Nanobody Design Against Ribosomal Protein uS19c

The target is small ribosomal subunit protein uS19c from Glomeromycetes.

Target sequence: MSRSLKKPLFINEKLLKKIEKVNQEGGKKAFKTWARSSVISPEMIGHTLLIHNGKKFLSRQITQDMVGHKLGEFAPTRQIGTHANE

Starting nanobody, numbered sequentially along the chain: DVQLVESGGGLVQAGGSLRLSCAASGFTFGEAYSYWGRQAPGKGREWVSGIPWKSGSPAYASSVKGRFTISRDNAKNTLYLQMNNLKPEDTALYYCVKIVRPPSGSSDYVIYFFYWGQGTQVTVSS

Predicted structure:
Amino acid sequence: MSRSLKKPLFINEKLLKKIEKVNQEGGKKAFKTWARSSVISPEMIGHTLLIHNGKKFLSRQITQDMVGHKLGEFAPTRQIGTHANE
Amino acid sequence: DVQLVESGGGLVQAGGSLRLSCAASGFTFGEAYSYWGRQAPGKGREWVSGIPWKSGSPAYASSVKGRFTISRDNAKNTLYLQMNNLKPEDTALYYCVKIVRPPSGSSDYVIYFFYWGQGTQVTVSS
Repeated sequence: MSRSLKKPLFINEKLLKKIEKVNQEGGKKAFKTWARSSVISPEMIGHTLLIHNGKKFLSRQITQDMVGHKLGEFAPTRQIGTHANE
Repeated sequence: DVQLVESGGGLVQAGGSLRLSCAASGFTFGEAYSYWGRQAPGKGREWVSGIPWKSGSPAYASSVKGRFTISRDNAKNTLYLQMNNLKPEDTALYYCVKIVRPPSGSSDYVIYFFYWGQGTQVTVSS
């Protein structure tokens, strides 16, 4: 197995453009998004995303360990059960 | 062909040190975010330490902070993980990840590529 494995990561273009613009300006900002299927890119680190879960926006600050995961993983669509806290 | 090849794993006593290497070849483009992950038997994958290409400092999982140091040699396209004061709970398959951004082309999505290697085993005995 000499070849490395490869997976495409699809990042919402409109969200990424907004984040890149703020990064060029040097600030941090909160961004509302419905793009639950978008992957978290490195440019998003340090920003706060308000991710819609079907009912409301859930606030999440993006950290390095989140890069490569989908936004929806951090805004569950159902009541977070006690096993999620265990 | 794009390749990520991890090396430097092995069996070591608790308190010991290992230096992992991840040699990258065949990449022709893109900003990169690089990180080390690990997976212990029967457990999910754990992000260990990452280093953004452009801005940002290395970051570490709380379980390894102060013991592990990530670094990068861009001339050699190699990512390193210096692992000191190893503990039995550090036993895992360690793999490197490189996330790259090719030149733009899509109108609705930006596509990055997530690459990972086969990993190198680290086993820490008590």

All structures and binding outcomes here are computed predictions, not measurements.

Q: What does F29S+P52T+D108G+F113Y do to the starting nanobody? F29 has no lasting target contact, P52 rests on target Q64, D108 forms a backbone hydrogen bond with target E13, and F113 lies against target K6 and P8.

A: It is predicted to strengthen binding and becomes the parent sequence. S29 makes no steady contact, T52 grazes target I45 and Q64, and Y113 keeps P8. G108 retains the backbone bond while removing a negative charge near E13. That may help, but no single change can take the credit.

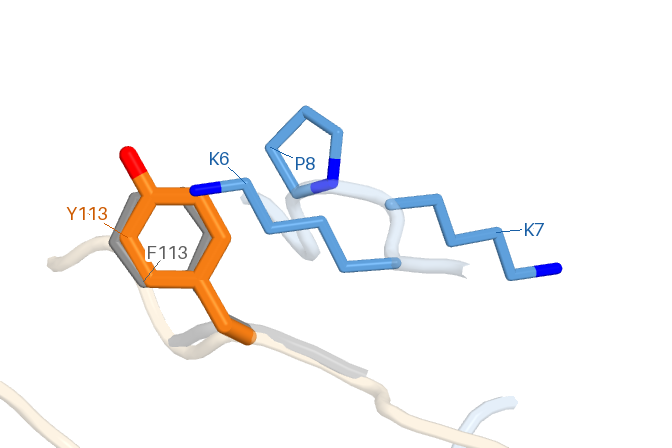
F113Y beside target K6, K7 and P8, with the old side chain gray, the new one orange and target residues blue. These views use one predicted model apiece and draw its polar contacts as dashes; the discussion ignores those that don't recur across predictions.

Q: How does R101V+Y109L+V110M+Y113W fare? R101 forms a salt bridge with target E20, Y109 covers target F10, V110 bonds to the target I11 backbone and touches E13 and L16, and Y113 meets target P8.

A: The variant scores below the parent sequence. M110 and W113 touch more of the target, but the salt bridge disappears, L109 leaves F10, and G108 loses its bond to target E13. The added bulk probably cannot replace those specific interactions.

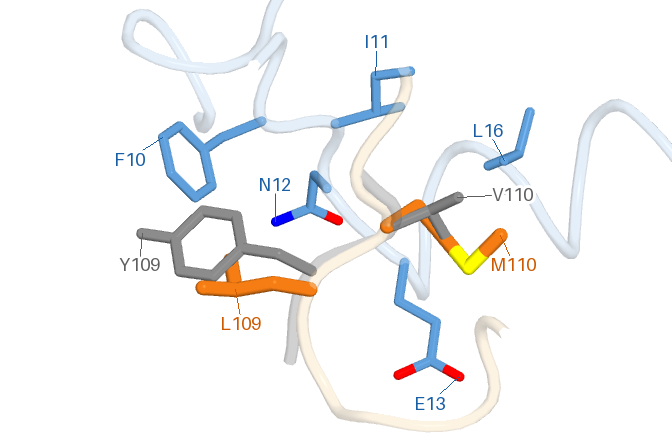
V110M and Y109L near target F10, I11, E13 and L16.

Q: What about G108D+I111A? G108 holds the backbone bond to target E13, and I111 sits against target P8 and F10.

A: Predicted binding weakens sharply. D108 keeps the bond, while A111 reaches only F10. Alanine likely leaves this nonpolar patch poorly covered, though the restored charge at 108 may also matter.

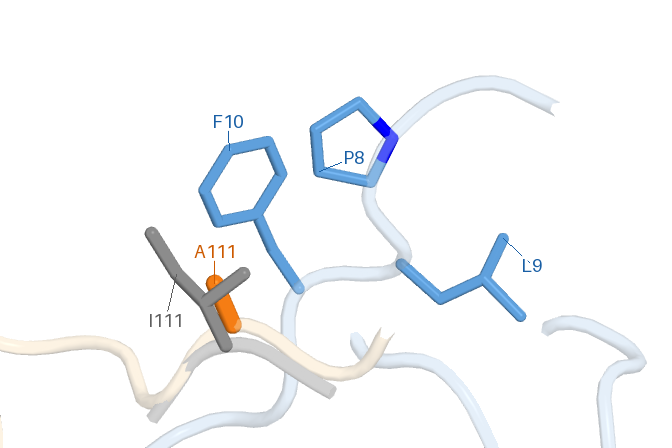
I111A beside target P8, L9 and F10.

Q: Where does I51T+A59I+V110I+Y113R land? I51 grazes target Q64 and A59 rests on it, V110 lies along target I11, E13 and L16, and Y113 touches target P8.

A: Far below the parent sequence, with no reliable binding arrangement predicted. Larger side chains at 59 and 110 could crowd the interface, but there are no contacts to test that idea.

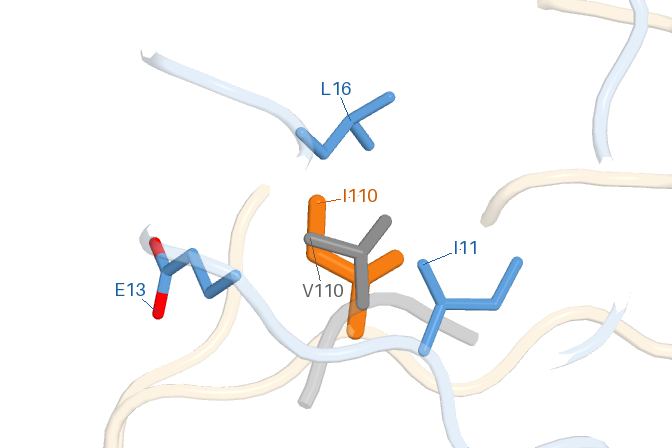
V110I with target I11, E13 and L16.

Q: What follows from Y33F+G50Y+I99V+Y113S? Y33 touches target P42, Q64 and V67 and hydrogen-bonds to both the backbone and side chain of Q64. G50 brushes target Q64, I99 meets target L9, and Y113 meets target P8.

A: The variant is predicted to weaken binding greatly, and its placement is uncertain. Phenylalanine lacks the hydroxyl of Y33, and tyrosine needs much more room than G50. Either could contribute, as could the smaller residues at 99 and 113.

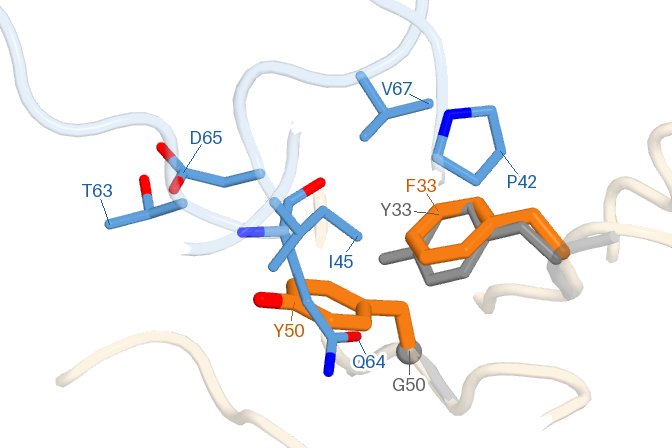
Y33F and G50Y laid onto the earlier design's pose, near target P42, I45, Q64 and V67.

Q: How does R101P+G108A+Y113F+Y115H compare? R101 pairs with target E20, G108 bonds to target E13, Y113 touches target P8, and Y115 touches target K6.

A: It scores below the parent sequence. A108 keeps the backbone bond, F113 contacts K6 and P8, and H115 stays on K6. P101, however, has no steady partner. Losing the positive charge facing E20 is a plausible cost, shared with the earlier R101V variant.

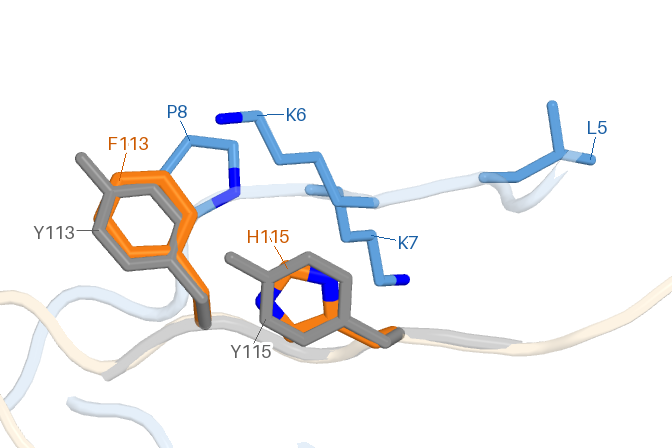
Y113F and Y115H alongside target L5, K6, K7 and P8.

Q: What happens with I99L+G108S+Y109G+Y112N? I99 touches target L9, G108 bonds to target E13, and Y109 covers target F10. Y112 bonds to the target L9 backbone, nestles among L9, I11, S41, P42 and E43, and hydrogen-bonds to E43.

A: The variant scores far below the parent sequence. N112 keeps only the backbone bond and contact with I11. L99 moves to P42, S108 and G109 hardly reach the target, and R101 loses its salt bridge. Removing two aromatic rings probably strips away much of CDR3's grip.

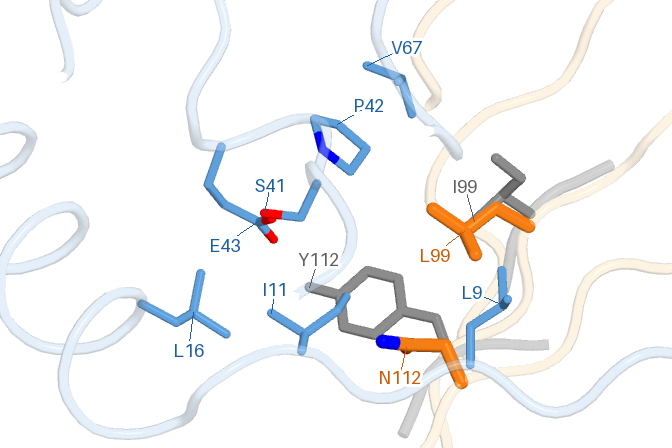
Y112N and I99L among target L9, I11, S41, P42 and E43.

Q: And Y33N+G50Q+V110N+Y112G? Y33 and, lightly, G50 meet target Q64, V110 touches target E13 and L16, and Y112 spans target L9 to E43.

A: Predicted binding weakens severely, and no convincing complex emerges. Two well-connected tyrosines and a nonpolar valine go at once, so lost packing is a reasonable guess.

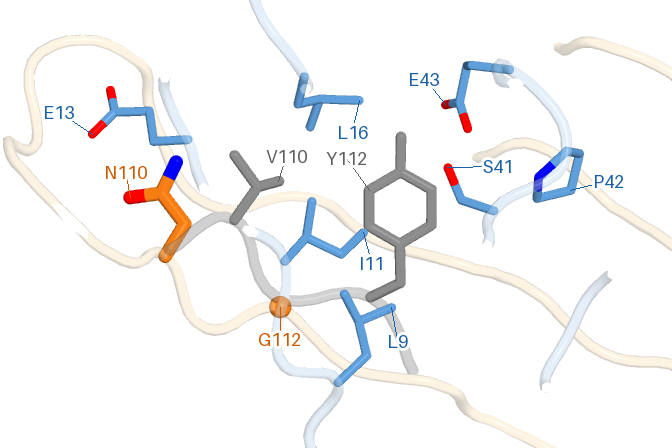
Y112G and V110N near target L9, I11, L16, P42 and E43.

Q: What comes of Y109V+Y112W? Y109 lies on target F10, while Y112 sits between target L9, I11 and P42 and hydrogen-bonds to E43.

A: This pair scores well below the parent sequence, a large drop. V109 still touches F10 and W112 keeps most neighbours, but the E43 hydrogen bond and side-chain contact with L9 go, as does G108's bond to target E13. The site seems to need tyrosine's shape and hydroxyl, though Y109V may share the blame.

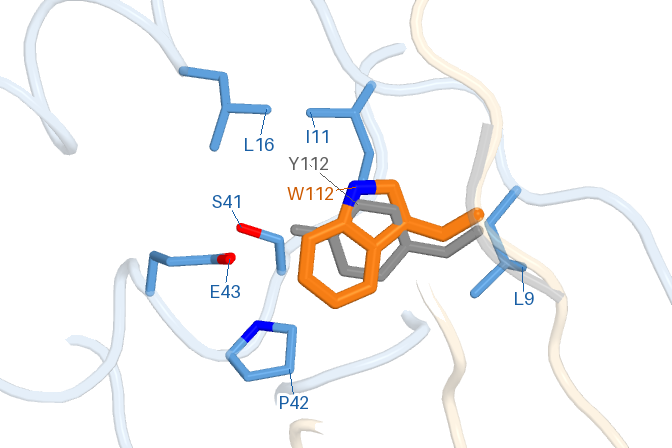
Y112W among target L9, I11, S41, P42 and E43.

Q: How does Y33T+I51Y+Y109R+Y112M score? Y33 bonds to target Q64, I51 brushes it, Y109 covers target F10, and Y112 bonds to target L9 and E43.

A: It falls far below the parent sequence and has no dependable docked position. Methionine is nonpolar but cannot reproduce tyrosine's ring or hydroxyl. With three tyrosines removed, the cause remains unresolved.

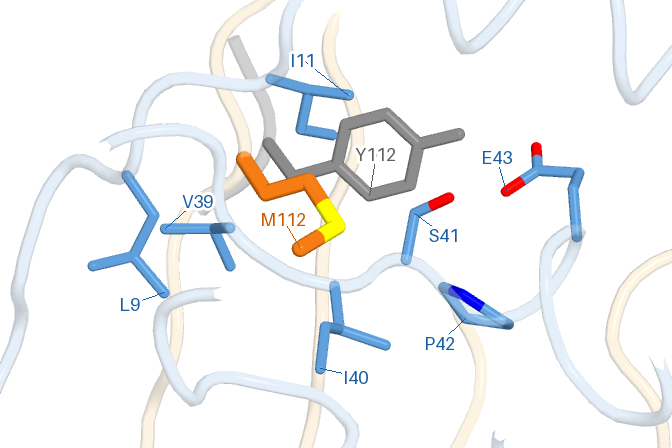
Y112M near target L9, I11, S41, P42 and E43.

Q: What if the changes are just Y33S+Y112N? Both tyrosines touch target P42, with Y33 hydrogen-bonding to target Q64 and Y112 to target E43.

A: These changes are predicted to weaken binding drastically, leaving the complex poorly defined. Short polar side chains presumably cannot provide the rings' reach or packing. At least one of these tyrosines appears essential.

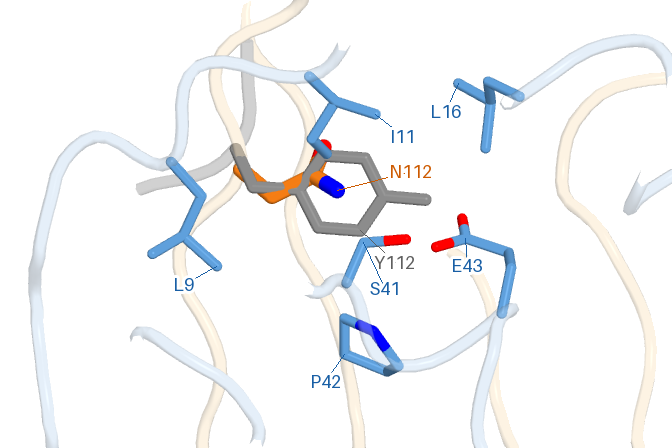
Y112N with target L9, I11, S41, P42 and E43.

Q: What is the effect of Y33F+G50R? Y33 contacts target P42, Q64 and V67, and G50 only skims Q64.

A: The variant scores below the parent sequence, and the nanobody shifts on the target. F33 now touches P42 and E43, without the Q64 hydrogen bonds. R50 lies against target I45 and G46 and bonds to the I45 backbone and H47, while W47 of the nanobody loses target D65. The new bonds apparently do not make up for the disturbed arrangement.

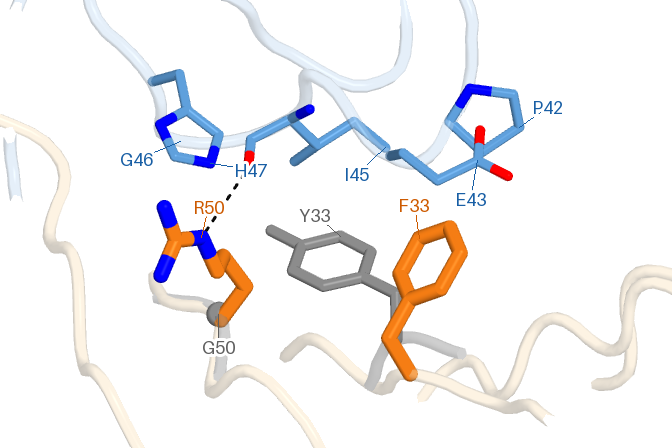
Y33F and G50R near target P42, E43, I45, G46 and H47, with the old binder laid onto the new pose.

Q: Where does I111A+Y113F rank? I111 contacts target P8 and F10, and Y113 contacts P8.

A: It scores far below the parent sequence. F113 touches target K6 and P8, but A111 again loses P8, and both I99 and Y112 lose side-chain contact with target L9. Two large drops now share I111A, suggesting that this position needs more than a methyl group.

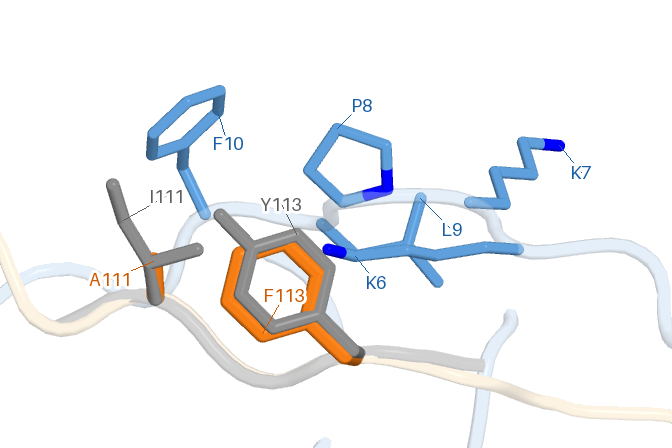
Y113F and I111A along target K6, P8, L9 and F10.

Q: What about Y33F+G50A+I51L+Y115V? Y33 hydrogen-bonds to target Q64, G50 and I51 brush that residue, and Y115 rests on target K6.

A: A large weakening of binding is predicted. A50 still skims Q64 and V115 keeps K6, while L51 loses touch. F33 contacts target P42, I45 and Q64 without hydrogen bonds, and S57 also loses its bond to Q64. That polar network likely matters, although every Y33F variant also alters G50.

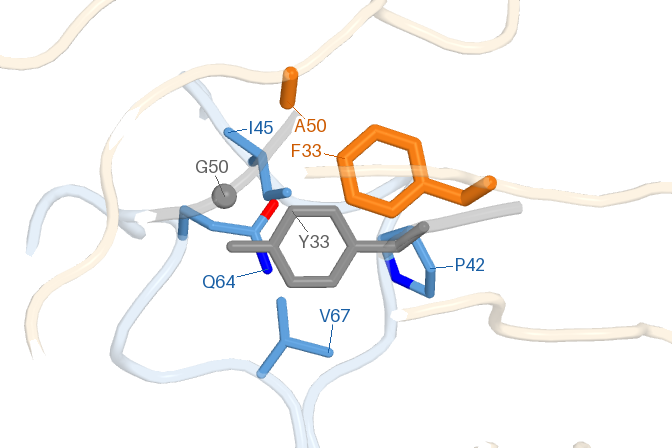
Y33F and G50A beside target P42, I45, Q64 and V67.

Q: How does G108H+I111W do? G108 bonds to the target E13 backbone, and I111 lies against target P8 and F10.

A: It scores far below the parent sequence, with no trustworthy binding geometry. Tryptophan may be too bulky here, or histidine may disturb the loop at 108; the pair cannot separate these possibilities.

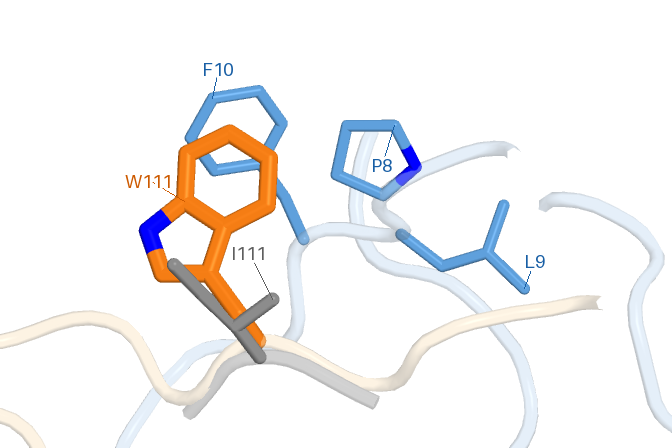
I111W beside target P8, L9 and F10.

Q: What does I111M+F114Q do? I111 contacts target P8 and F10, while F114 bonds to the target K7 backbone and touches K7 and L9.

A: The variant scores above the parent sequence and takes its place. M111 keeps P8 and F10, and Q114 keeps the backbone bond and L9. Side-chain contact with K7 is lost, as is W116's contact with target K6, so the contacts do not explain the gain. Flexible methionine may fit better, or glutamine may suit the polar surroundings of K7.

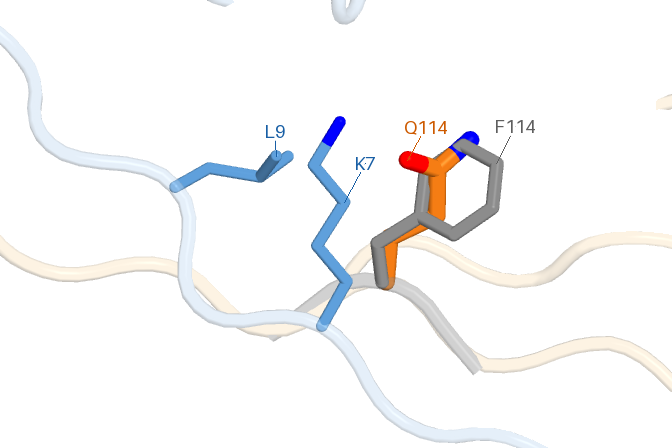
F114Q next to target K7 and L9.

Q: What follows from S57F+V110P? The S57 backbone bonds to target Q64, and V110 bonds to the target I11 backbone while touching E13 and L16.

A: The pair is predicted to weaken binding. F57 retains its bond, but P110 loses the I11 bond and moves onto target P8 and F10. G108's bond to E13 also goes. Proline has no backbone NH to donate, so it probably disrupts the pairing between the chains.

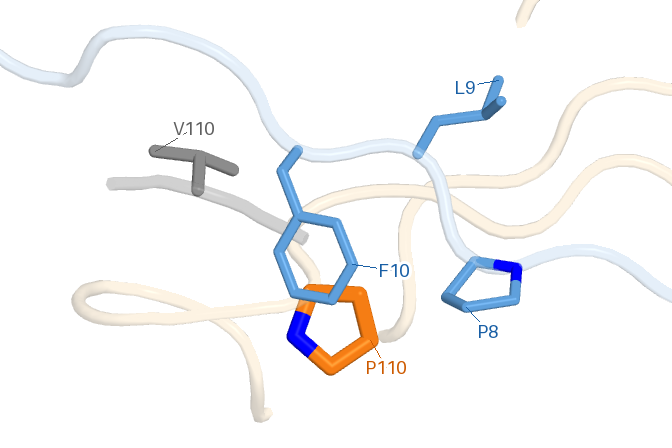
V110P near target P8, L9 and F10, with the old binder laid onto the new pose.

Q: How does A32S+A59L compare? A32 rests on target P42, and A59 on target Q64.

A: It scores far below the parent sequence. S32 loses P42, and although L59 still touches Q64, the S57 bond to that residue disappears. Leucine may crowd the site, consistent with the earlier A59I variant, while serine may suit the nonpolar proline ring less well.

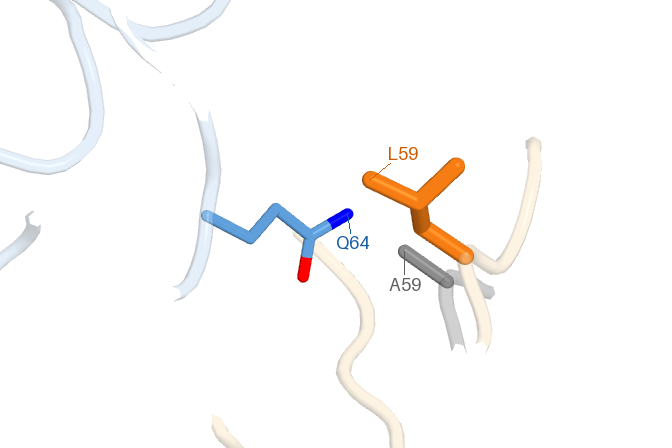
A59L beside target Q64.

The best design carries F29S+P52T+D108G+I111M+F113Y+F114Q. It scores above the starting nanobody, and its predicted interface is moderately confident.

Final sequence: DVQLVESGGGLVQAGGSLRLSCAASGFTSGEAYSYWGRQAPGKGREWVSGITWKSGSPAYASSVKGRFTISRDNAKNTLYLQMNNLKPEDTALYYCVKIVRPPSGSSGYVMYYQYWGQGTQVTVSS

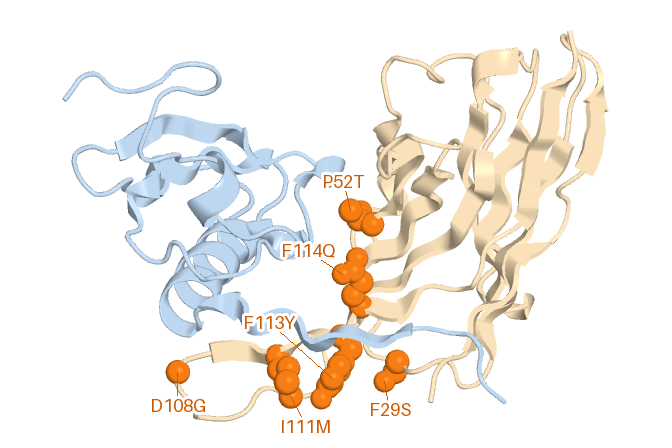
The final complex, with the target pale blue, the binder pale orange and side chains that differ from the start as orange spheres.

The predictions favor an extended nanobody segment whose positions 108, 110, 112, 114 and 116 form backbone bonds with target E13, I11, L9, K7 and L5, respectively. Along it, they favor glycine at 108, tyrosine at 109 over target F10, valine at 110 against target L16, and a medium-sized nonpolar residue at 111 across target P8 and F10. Position 113 suits an aromatic ring, while 114 accepts glutamine.

Nanobody Y112 and Y33 appear to anchor the interface, combining ring packing around target P42 with hydrogen bonds to target E43 and Q64, respectively. R101 supplies a positive charge for target E20 and E43, and small residues seem preferred at 32, 50 and 59.

Because changes came in groups, these preferences are inferences. The predictions argue against replacing either anchoring tyrosine, removing the charge at 101, putting proline at 110, using alanine or tryptophan at 111, and crowding target Q64.